The binder covered a surface made mostly of loops, with a short helical stretch, on a BD-FAE-like domain-containing protein from Lachnospiraceae. Charged and polar side chains lay there among glycines, prolines and other nonpolar residues. The binder, a 71-residue miniprotein, met this surface with two helices and their connecting loop.

Target sequence: MRNEQIKIQVEGSGKDVCLETYILGDVMDGARNRKTPLVLICPGGGYAMTSNREAEPIALQFNSMGYQAAVLRYSCAPAVYPTALCEVAQSVKLIREHAEDWNVDAEKIIVMGFSAGGHLAASYGVFWNESWLTEKMQCDKQLLKPNGLVLCYPVISSKEEIAHQDSIKNLLGESYPEMKEQVSLEDKVGKHTPKTFLWHTFTDPVVPFWNSFRFAEALGKAGVPMEYHLYPQGGHGLSLANEQTANEEGKGVEKVCQSWVPLLRSWMLENFGLYS

Starting binder: SEEELERLERRRKHLQNAKDSVERELEEFEEEFGGSDDDGDSSYEDEREEFDAALARVDREIEETEEEMRQ

Structure prediction before any mutation:
């Protein structure tokens, strides 16, 4: 396995921003010329930190399915919009540049995120083709194109009724509240937004389910294919919702929600296959 | 250089707001996933290390900003 930390640097990046790779070894020693999708994972943490519980455990799930994975440790407060977004773009560009060496299908890069990392992933899904971004990254927009989104209990809206206020304030810093409409992502969905898998809990006490619900509605209005699972119970930040990502007392175990992983696997297979 | 000092004061305020936000995120994490303080939960300790690193980063930037304001 290539398990490396590759420095990511854009204007405004923090010192410790990196891409953590989980690239599977070729057990066939080149006897089979095969490439697989890669999932780029943006952990949650309110744009204040990047959660370990939503990093390696998730990457290893994709590796067990046969997919390549990488985790972006993106800039958080006091870094501000659009620094983290540019770091996703730089990571996607880097992944495509290494696709041959990493056995990645360059046409099958899926951007995934949890909570505030879900906001980052969705932000990339709605903004990837913006001319200001391609100019800033100094590349063709096709090098930046995400082929799928996976959004796990995501922050989406900046609207006061449903926003996770700390995430929006951390993201915008001194530009809050003036720029809050720019980062209310339910209003930015269009035909360029990639096919999307979403899940959330109805009872999430931190990020109201309306965040994913309004994004799913916007996907529907834009004609973007999507699969949405809204579970009737569970808190925020469940990750795998099993003992691996729970504490020793079982907080964070939610059996009803554990099906999100095999449902995502089926969605990945249907939309991207395993090998190409 | 009064404009420079005003910018540094705005930066210091932004950094303090970021610190307060990290502390709120840690508090939420402890409410959801905190357990007995005596035994140390290894998954809890790993996540807490990320919060501690975030706090240290923000504190270091506050200190650097305050030093720059003194010049």
């Amino acid at each position: 396995m290539r398990n490396e930390q590759i420095k990511i640097q854009v204007e405004g990046s923090g010192k410790d921003v990196c891409l953590e790779t989980y690239i599977l070894g070729d057990v066939m020693d080149g006897a089979r010329n095969r490439k697989t999708p890669l999932v780029l994972i943006c952990p949650g943490g309110g744009y204040a930190m990047t959660s370990n519980r939503e990093a390696e455990p998730i990457a290893l799930q994709f590796n067990s399915m046969g997919y390549q994975a990488a985790v972006l440790r993106y800039s958080c407060a006091p870094a501000v919009y659009p620094t983290a977004l540019c770091e996703v773009a730089q990571s996607v560009k880097l992944i495509r540049e290494h696709a041959e060496d990493w056995n990645v299908d360059a046409e099958k890069i899926i951007v995934m995120g949890f909570s505030a990392g879900g906001h980052l992933a969705a932000s990339y899904g709605v903004f990837w083709n913006e001319s200001w971004l391609t100019e800033k990254m100094q590349c063709d927009k096709q090098l930046l194109k995400p082929n799928g989104l996976v959004l796990c209990y995501p922050v989406i809206s900046s609207k006061e009724e449903i926003a996770h206020q700390d995430s929006i304030k951390n993201l915008l810093g001194e530009s809050y509240p003036e720029m809050k409409e720019q980062v209310s992502l339910e209003d930015k969905v269009g035909k360029h937004t990639p096919k999307t898998f979403l899940w959330h809990t109805f009872t999430d006490p931190v990020v109201p389910f309306w965040n994913s619900f309004r994004f799913a509605e916007a996907l529907g209005k834009a004609g973007v294919p999507m699969e949405y699972h809204l579970y009737p119970q569970g808190g925020h930040g469940l990750s795998l919702a099993n003992e691996q990502t729970a504490n020793e007392e079982g907080k964070g175990v939610e059996k009803v929600c554990q099906s999100w992983v095999p449902l995502l696997r089926s969605w990945m297979l249907e939309n991207f296959g395993l090998y190409s | 250089s009064e404009e420079e000092l005003e910018r540094l004061e705005r930066r210091r305020k932004h950094l303090q707001n970021a610190k307060d936000s990290v502390e709120r995120e840690l508090e939420e994490f402890e409410e959801e996933f905190g357990g007995s303080d005596d035994d140390g939960d290894s998954s809890y300790e790993d996540e807490r290390e990320e919060f501690d690193a975030a706090l240290a980063r923000v504190d270091r930037e506050i200190e650097e900003t305050e030093e720059e304001m003194r010049q």

Every structure and verdict here came from prediction, and no affinity was measured. Each candidate was made from, and compared with, the template, meaning the best design up to that point.

## Candidate 1: R10W and F29K

In the binder's first helix, R10 formed a salt bridge with target E174, while F29 grazed target R53. With R10W and F29K, computed binding went down, and both were discarded. No reliable pose emerged. Losing the salt bridge or bringing lysine near a positive arginine could each have been responsible.

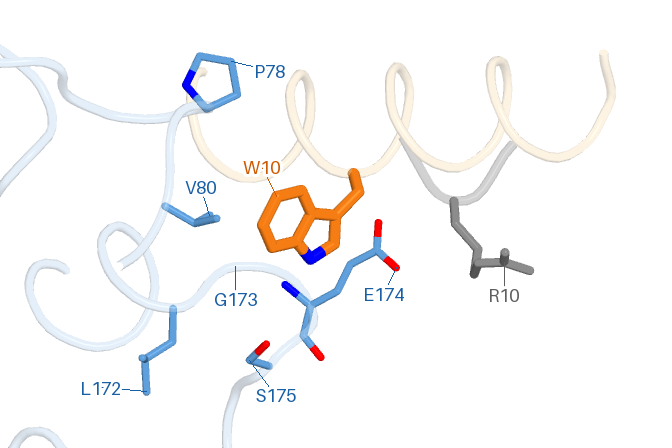
R10W, overlaid on the template's pose near target P78 and E174, with the old side chain gray, the new one orange and target residues blue. These views use one predicted model apiece and draw its polar contacts as dashes; only those that persist from model to model count as bonds in the text.

## Candidate 2: S43E and E50D

S43E changed a loop serine that brushed target A246. E50D shortened a second-helix glutamate that lay against target M49 and N52 and hydrogen-bonded to the latter. Computed binding went up, making this the template.

D50 kept those contacts and added target S51 and a hydrogen bond to the N52 backbone. E43 rested against target E248 despite their like charges. Elsewhere, binder H14 gained a hydrogen bond to the backbone of target N170. The shorter acid may have fitted better, but neither substitution was tested alone.

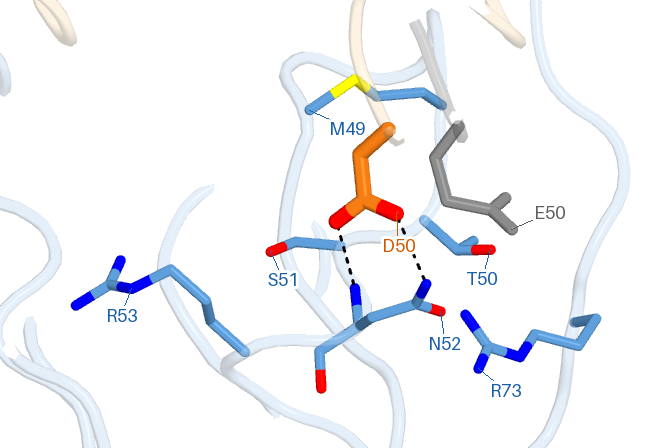
E50D beside target M49, S51 and N52.

## Candidate 3: E32L

Binder E32, in the first helix, made only glancing contact with target P205, H236 and K251. Leucine sent computed binding down sharply and was rejected. The variant could not be placed with confidence. Glutamate may have offered a useful charge near K251, though its sparse contacts did not explain so large a loss.

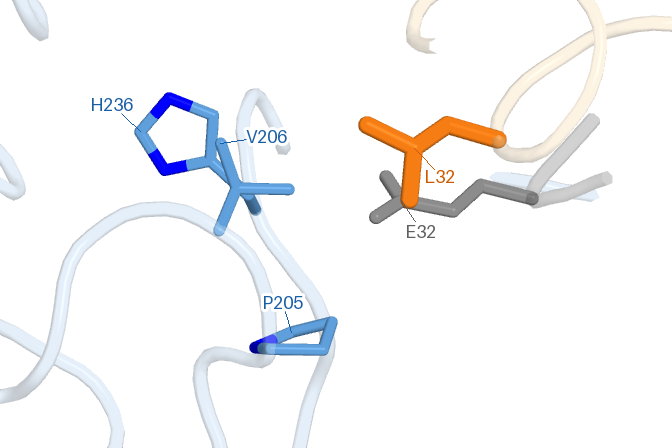
E32L near target P205, V206 and H236.

## Candidate 4: E43K

E43K reversed the charge of the binder loop residue lying against target E248. Computed binding held about level, so E43 stayed. The lysine found no lasting partner, suggesting that an opposite charge on a loop was not enough to secure a salt bridge.

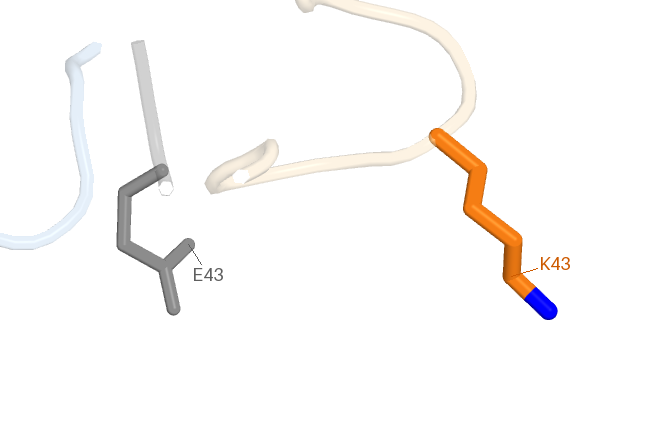
E43K, with the template overlaid on the new pose and no target residue close enough to draw.

## Candidate 5: F33L and D50P

Binder F33 nestled against target R53, K251 and G252, with its backbone hydrogen-bonded to N247. Binder D50 engaged target M49, S51 and N52. Substituting leucine and proline, respectively, brought computed binding down, and the template stood.

L33 only skimmed K251, and P50 only skimmed M49. Leucine lacks the ring's broad face, and proline tends to disrupt helices, so either could have contributed.

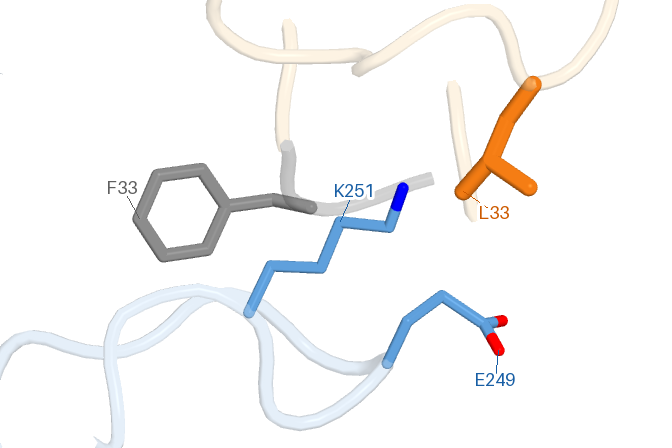
F33L near target E249 and K251, with the template overlaid on the new pose.

## Candidate 6: E43K and E61F

E43K again replaced the glutamate beside target E248, now with E61F at a second-helix position that lightly touched target P78. Computed binding went far down, and the pair was dropped. There was no dependable pose to inspect. Since E43K alone had been neutral, suspicion fell on E61F or the combination.

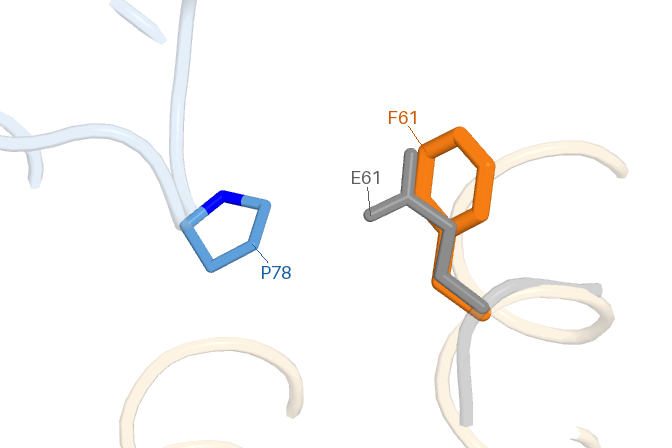
E61F near target P78, overlaid on the template's pose.

## Candidate 7: E25M

In the first helix, binder E25 sat against target G45. With methionine there, computed binding went up, and E25M joined the template. M25 kept the G45 contact and also reached target M49. A flexible, nonpolar side chain probably suited this glycine and methionine patch better than a carboxylate, which is costly to withdraw from water.

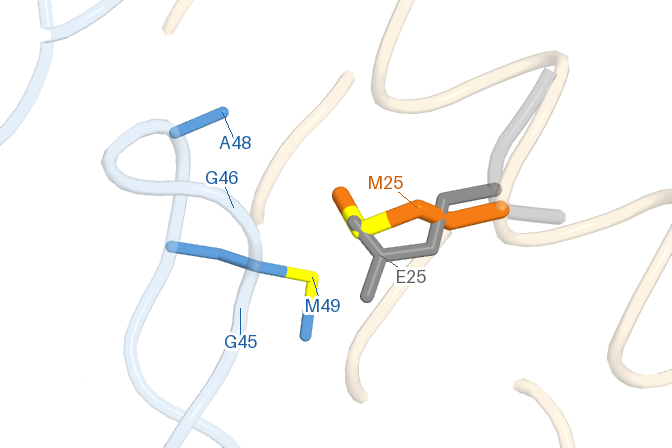
E25M beside target G45, G46, A48 and M49.

## Candidate 8: D50V

Binder D50 touched target M49, S51 and N52, with hydrogen bonds to the N52 side chain and backbone. Valine left computed binding essentially unchanged and was not adopted. V50 still leaned on M49 and N52 without those bonds, while binder D41 and E47 gained hydrogen bonds to the target. The aspartate's bonds thus seemed dispensable or replaceable.

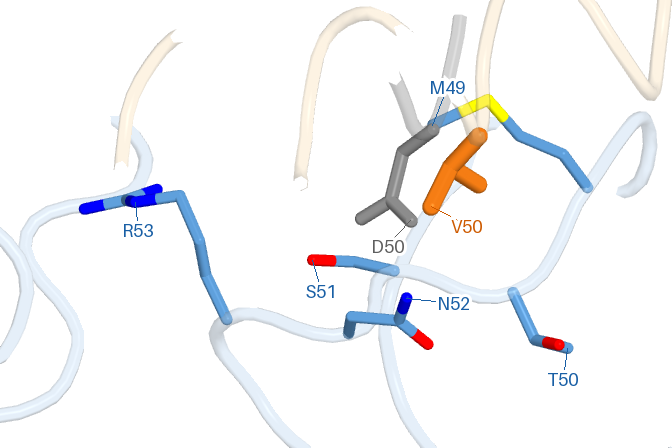
D50V beside target M49, S51 and N52.

## Candidate 9: R24H and D50W

R24H replaced a first-helix arginine salt-bridged to target D166, and D50W replaced the aspartate at target M49, S51 and N52. Computed binding went down steeply, so neither was kept.

H24 offered D166 a hydrogen bond in place of the bridge, and W50 retained only packing against N52. Weaker charge pairing, excess bulk at position 50, or both were plausible causes.

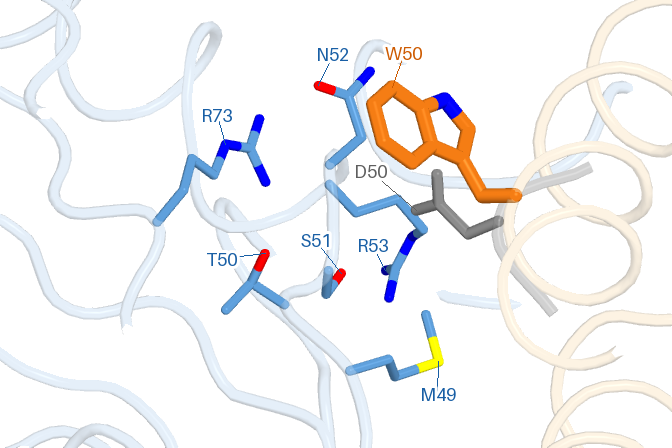
D50W near target M49, N52 and R53.

## Candidate 10: E28D

Binder E28, on the first helix, rested on target V206. Shortening it to aspartate made little difference to computed binding, and the template remained. D28 scarcely reached V206, which suggested that the glutamate's contact had been worth little.

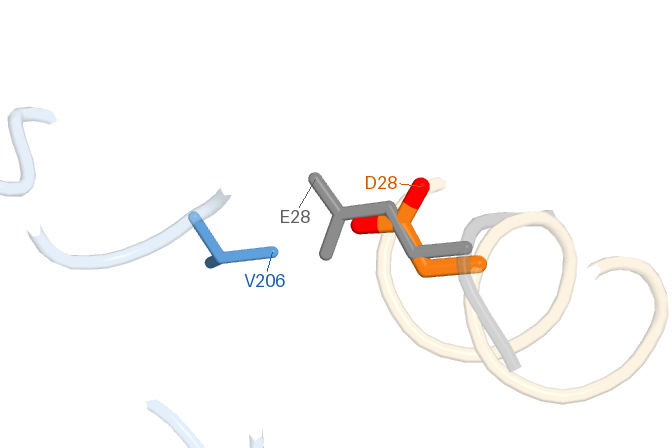
E28D near target V206.

## Candidate 11: A18S and R24Q

A18S added a hydroxyl to a first-helix alanine in faint contact with target A48, A77 and N170. R24Q removed the charge paired with target D166. Computed binding went down heavily, and the candidate was set aside. It gave no trustworthy pose. Losing the arginine was again a possible cause, but serine's effect could not be separated from it.

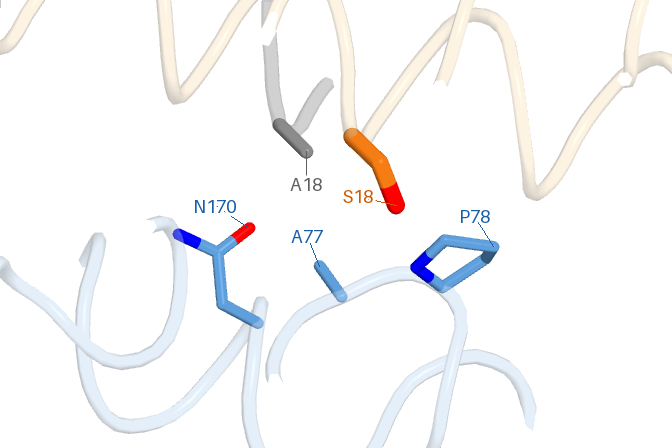
A18S near target A77, P78 and N170.

## Candidate 12: N17E and A18T

Binder N17 just reached target N170, and its neighbor A18 lay loosely by target A48, A77 and N170. Under N17E and A18T, computed binding went down by a wide margin, leaving the template in place.

The binder shifted: E17 had no stable contact, T18 grazed A77 and N170, and binder R10 lost its salt bridge to target E174. An acid near target D166 may have been unfavorable, as may a polar group at position 18.

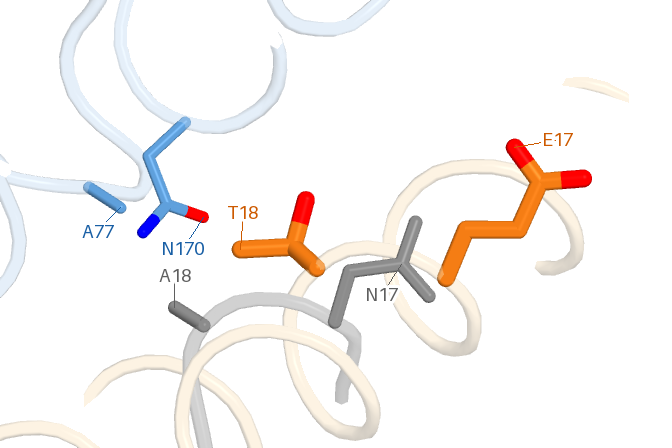
N17E and A18T near target A77 and N170.

## Candidate 13: N17H and E28Y

N17H and E28Y put rings in place of the asparagine brushing target N170 and the glutamate on target V206. Computed binding went up, and both entered the template.

H17 hydrogen-bonded to target D166 and N170 and pressed against D166 and K169. Y28 spread across target P205, V206 and H236, hydrogen-bonding to the H236 backbone. Binder D50 lost its bond to the side chain of target N52. Both rings appeared to fill underused sites with packing and polar contacts, though their separate shares were unknown.

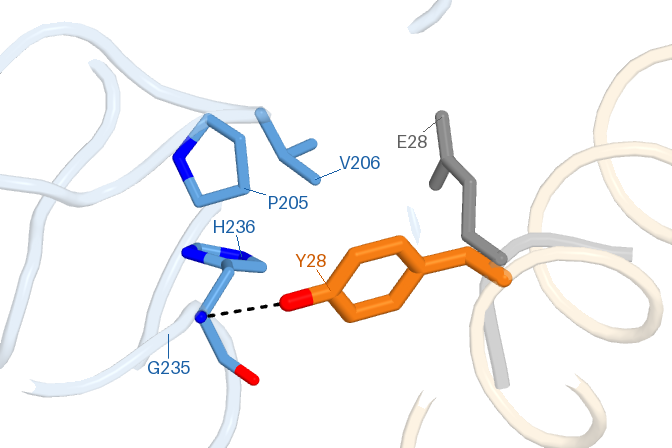
E28Y beside target P205, V206, G235 and H236.

## Candidate 14: F29L and E31F

On the first helix, F29L removed a ring lying on target R53, while E31F added one where glutamate skimmed target K251. Computed binding hardly moved, and neither was carried forward. L29 and F31 touched those respective partners only lightly. Unless the effects cancelled, the ring at position 29 was not essential.

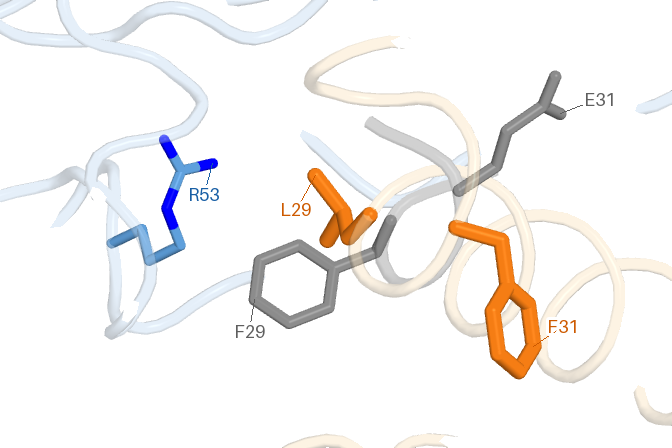
F29L and E31F with target R53.

## Candidate 15: H14F and A18V

Binder H14 contacted target A77, P78, N170 and G173 and hydrogen-bonded to the N170 backbone. Binder A18 grazed target A48, A77 and N170. After H14F and A18V, computed binding stayed about where it was, and the template was retained.

F14 lost the hydrogen bond but added target V80, and V18 settled against A77. Some contacts elsewhere disappeared, including the bond from binder H17 to target D166. Extra nonpolar packing may have balanced these losses.

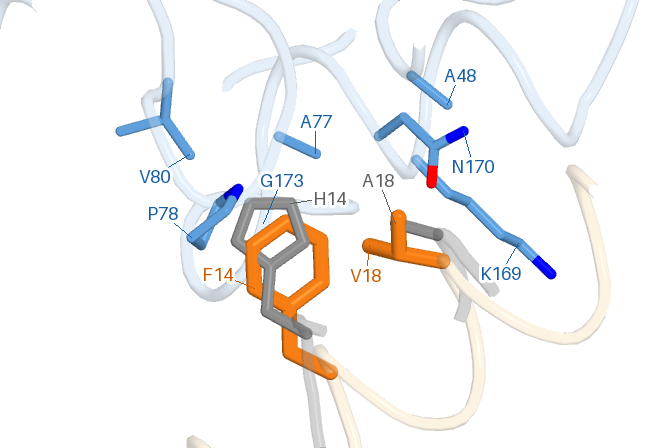
H14F and A18V among target A77, P78, V80 and N170.

## What the predictions favored

The best design was candidate 13, which carried N17H, E25M, E28Y, S43E and E50D. Its computed binding was far above that of the starting binder.

Final binder: SEEELERLERRRKHLQHAKDSVERMLEYFEEEFGGSDDDGDSEYEDEREDFDAALARVDREIEETEEEMRQ

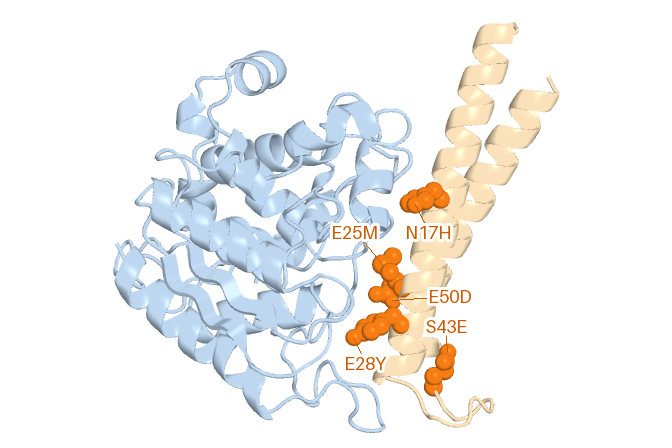
The final complex, with the target pale blue, the binder pale orange and side chains that differ from the start as orange spheres.

The predictions favored an interface carried mainly by the binder's first helix. The clearest preference, shown by a lone substitution, was methionine over glutamate at position 25, against target G45 and M49. Rings able to hydrogen-bond were favored as a pair: H17 by target D166 and N170, and Y28 by target P205, V206 and H236. The best design also kept arginines at 10 and 24, facing target E174 and D166, and an aromatic F33 against target R53 and K251. Replacing any of these accompanied lower computed binding, though always alongside another substitution.

On the second helix, position 50 accepted compact aspartate or valine against target M49 and N52. Phenylalanine at 14 with valine at 18 was tolerated, as was either charge at 43. The predictions argued directly against leucine at 32. With less certainty, because the substitutions came in pairs, they also disfavored proline or tryptophan at 50, an acid at 17, hydroxyl side chains at 18, lysine at 29 and phenylalanine at 61.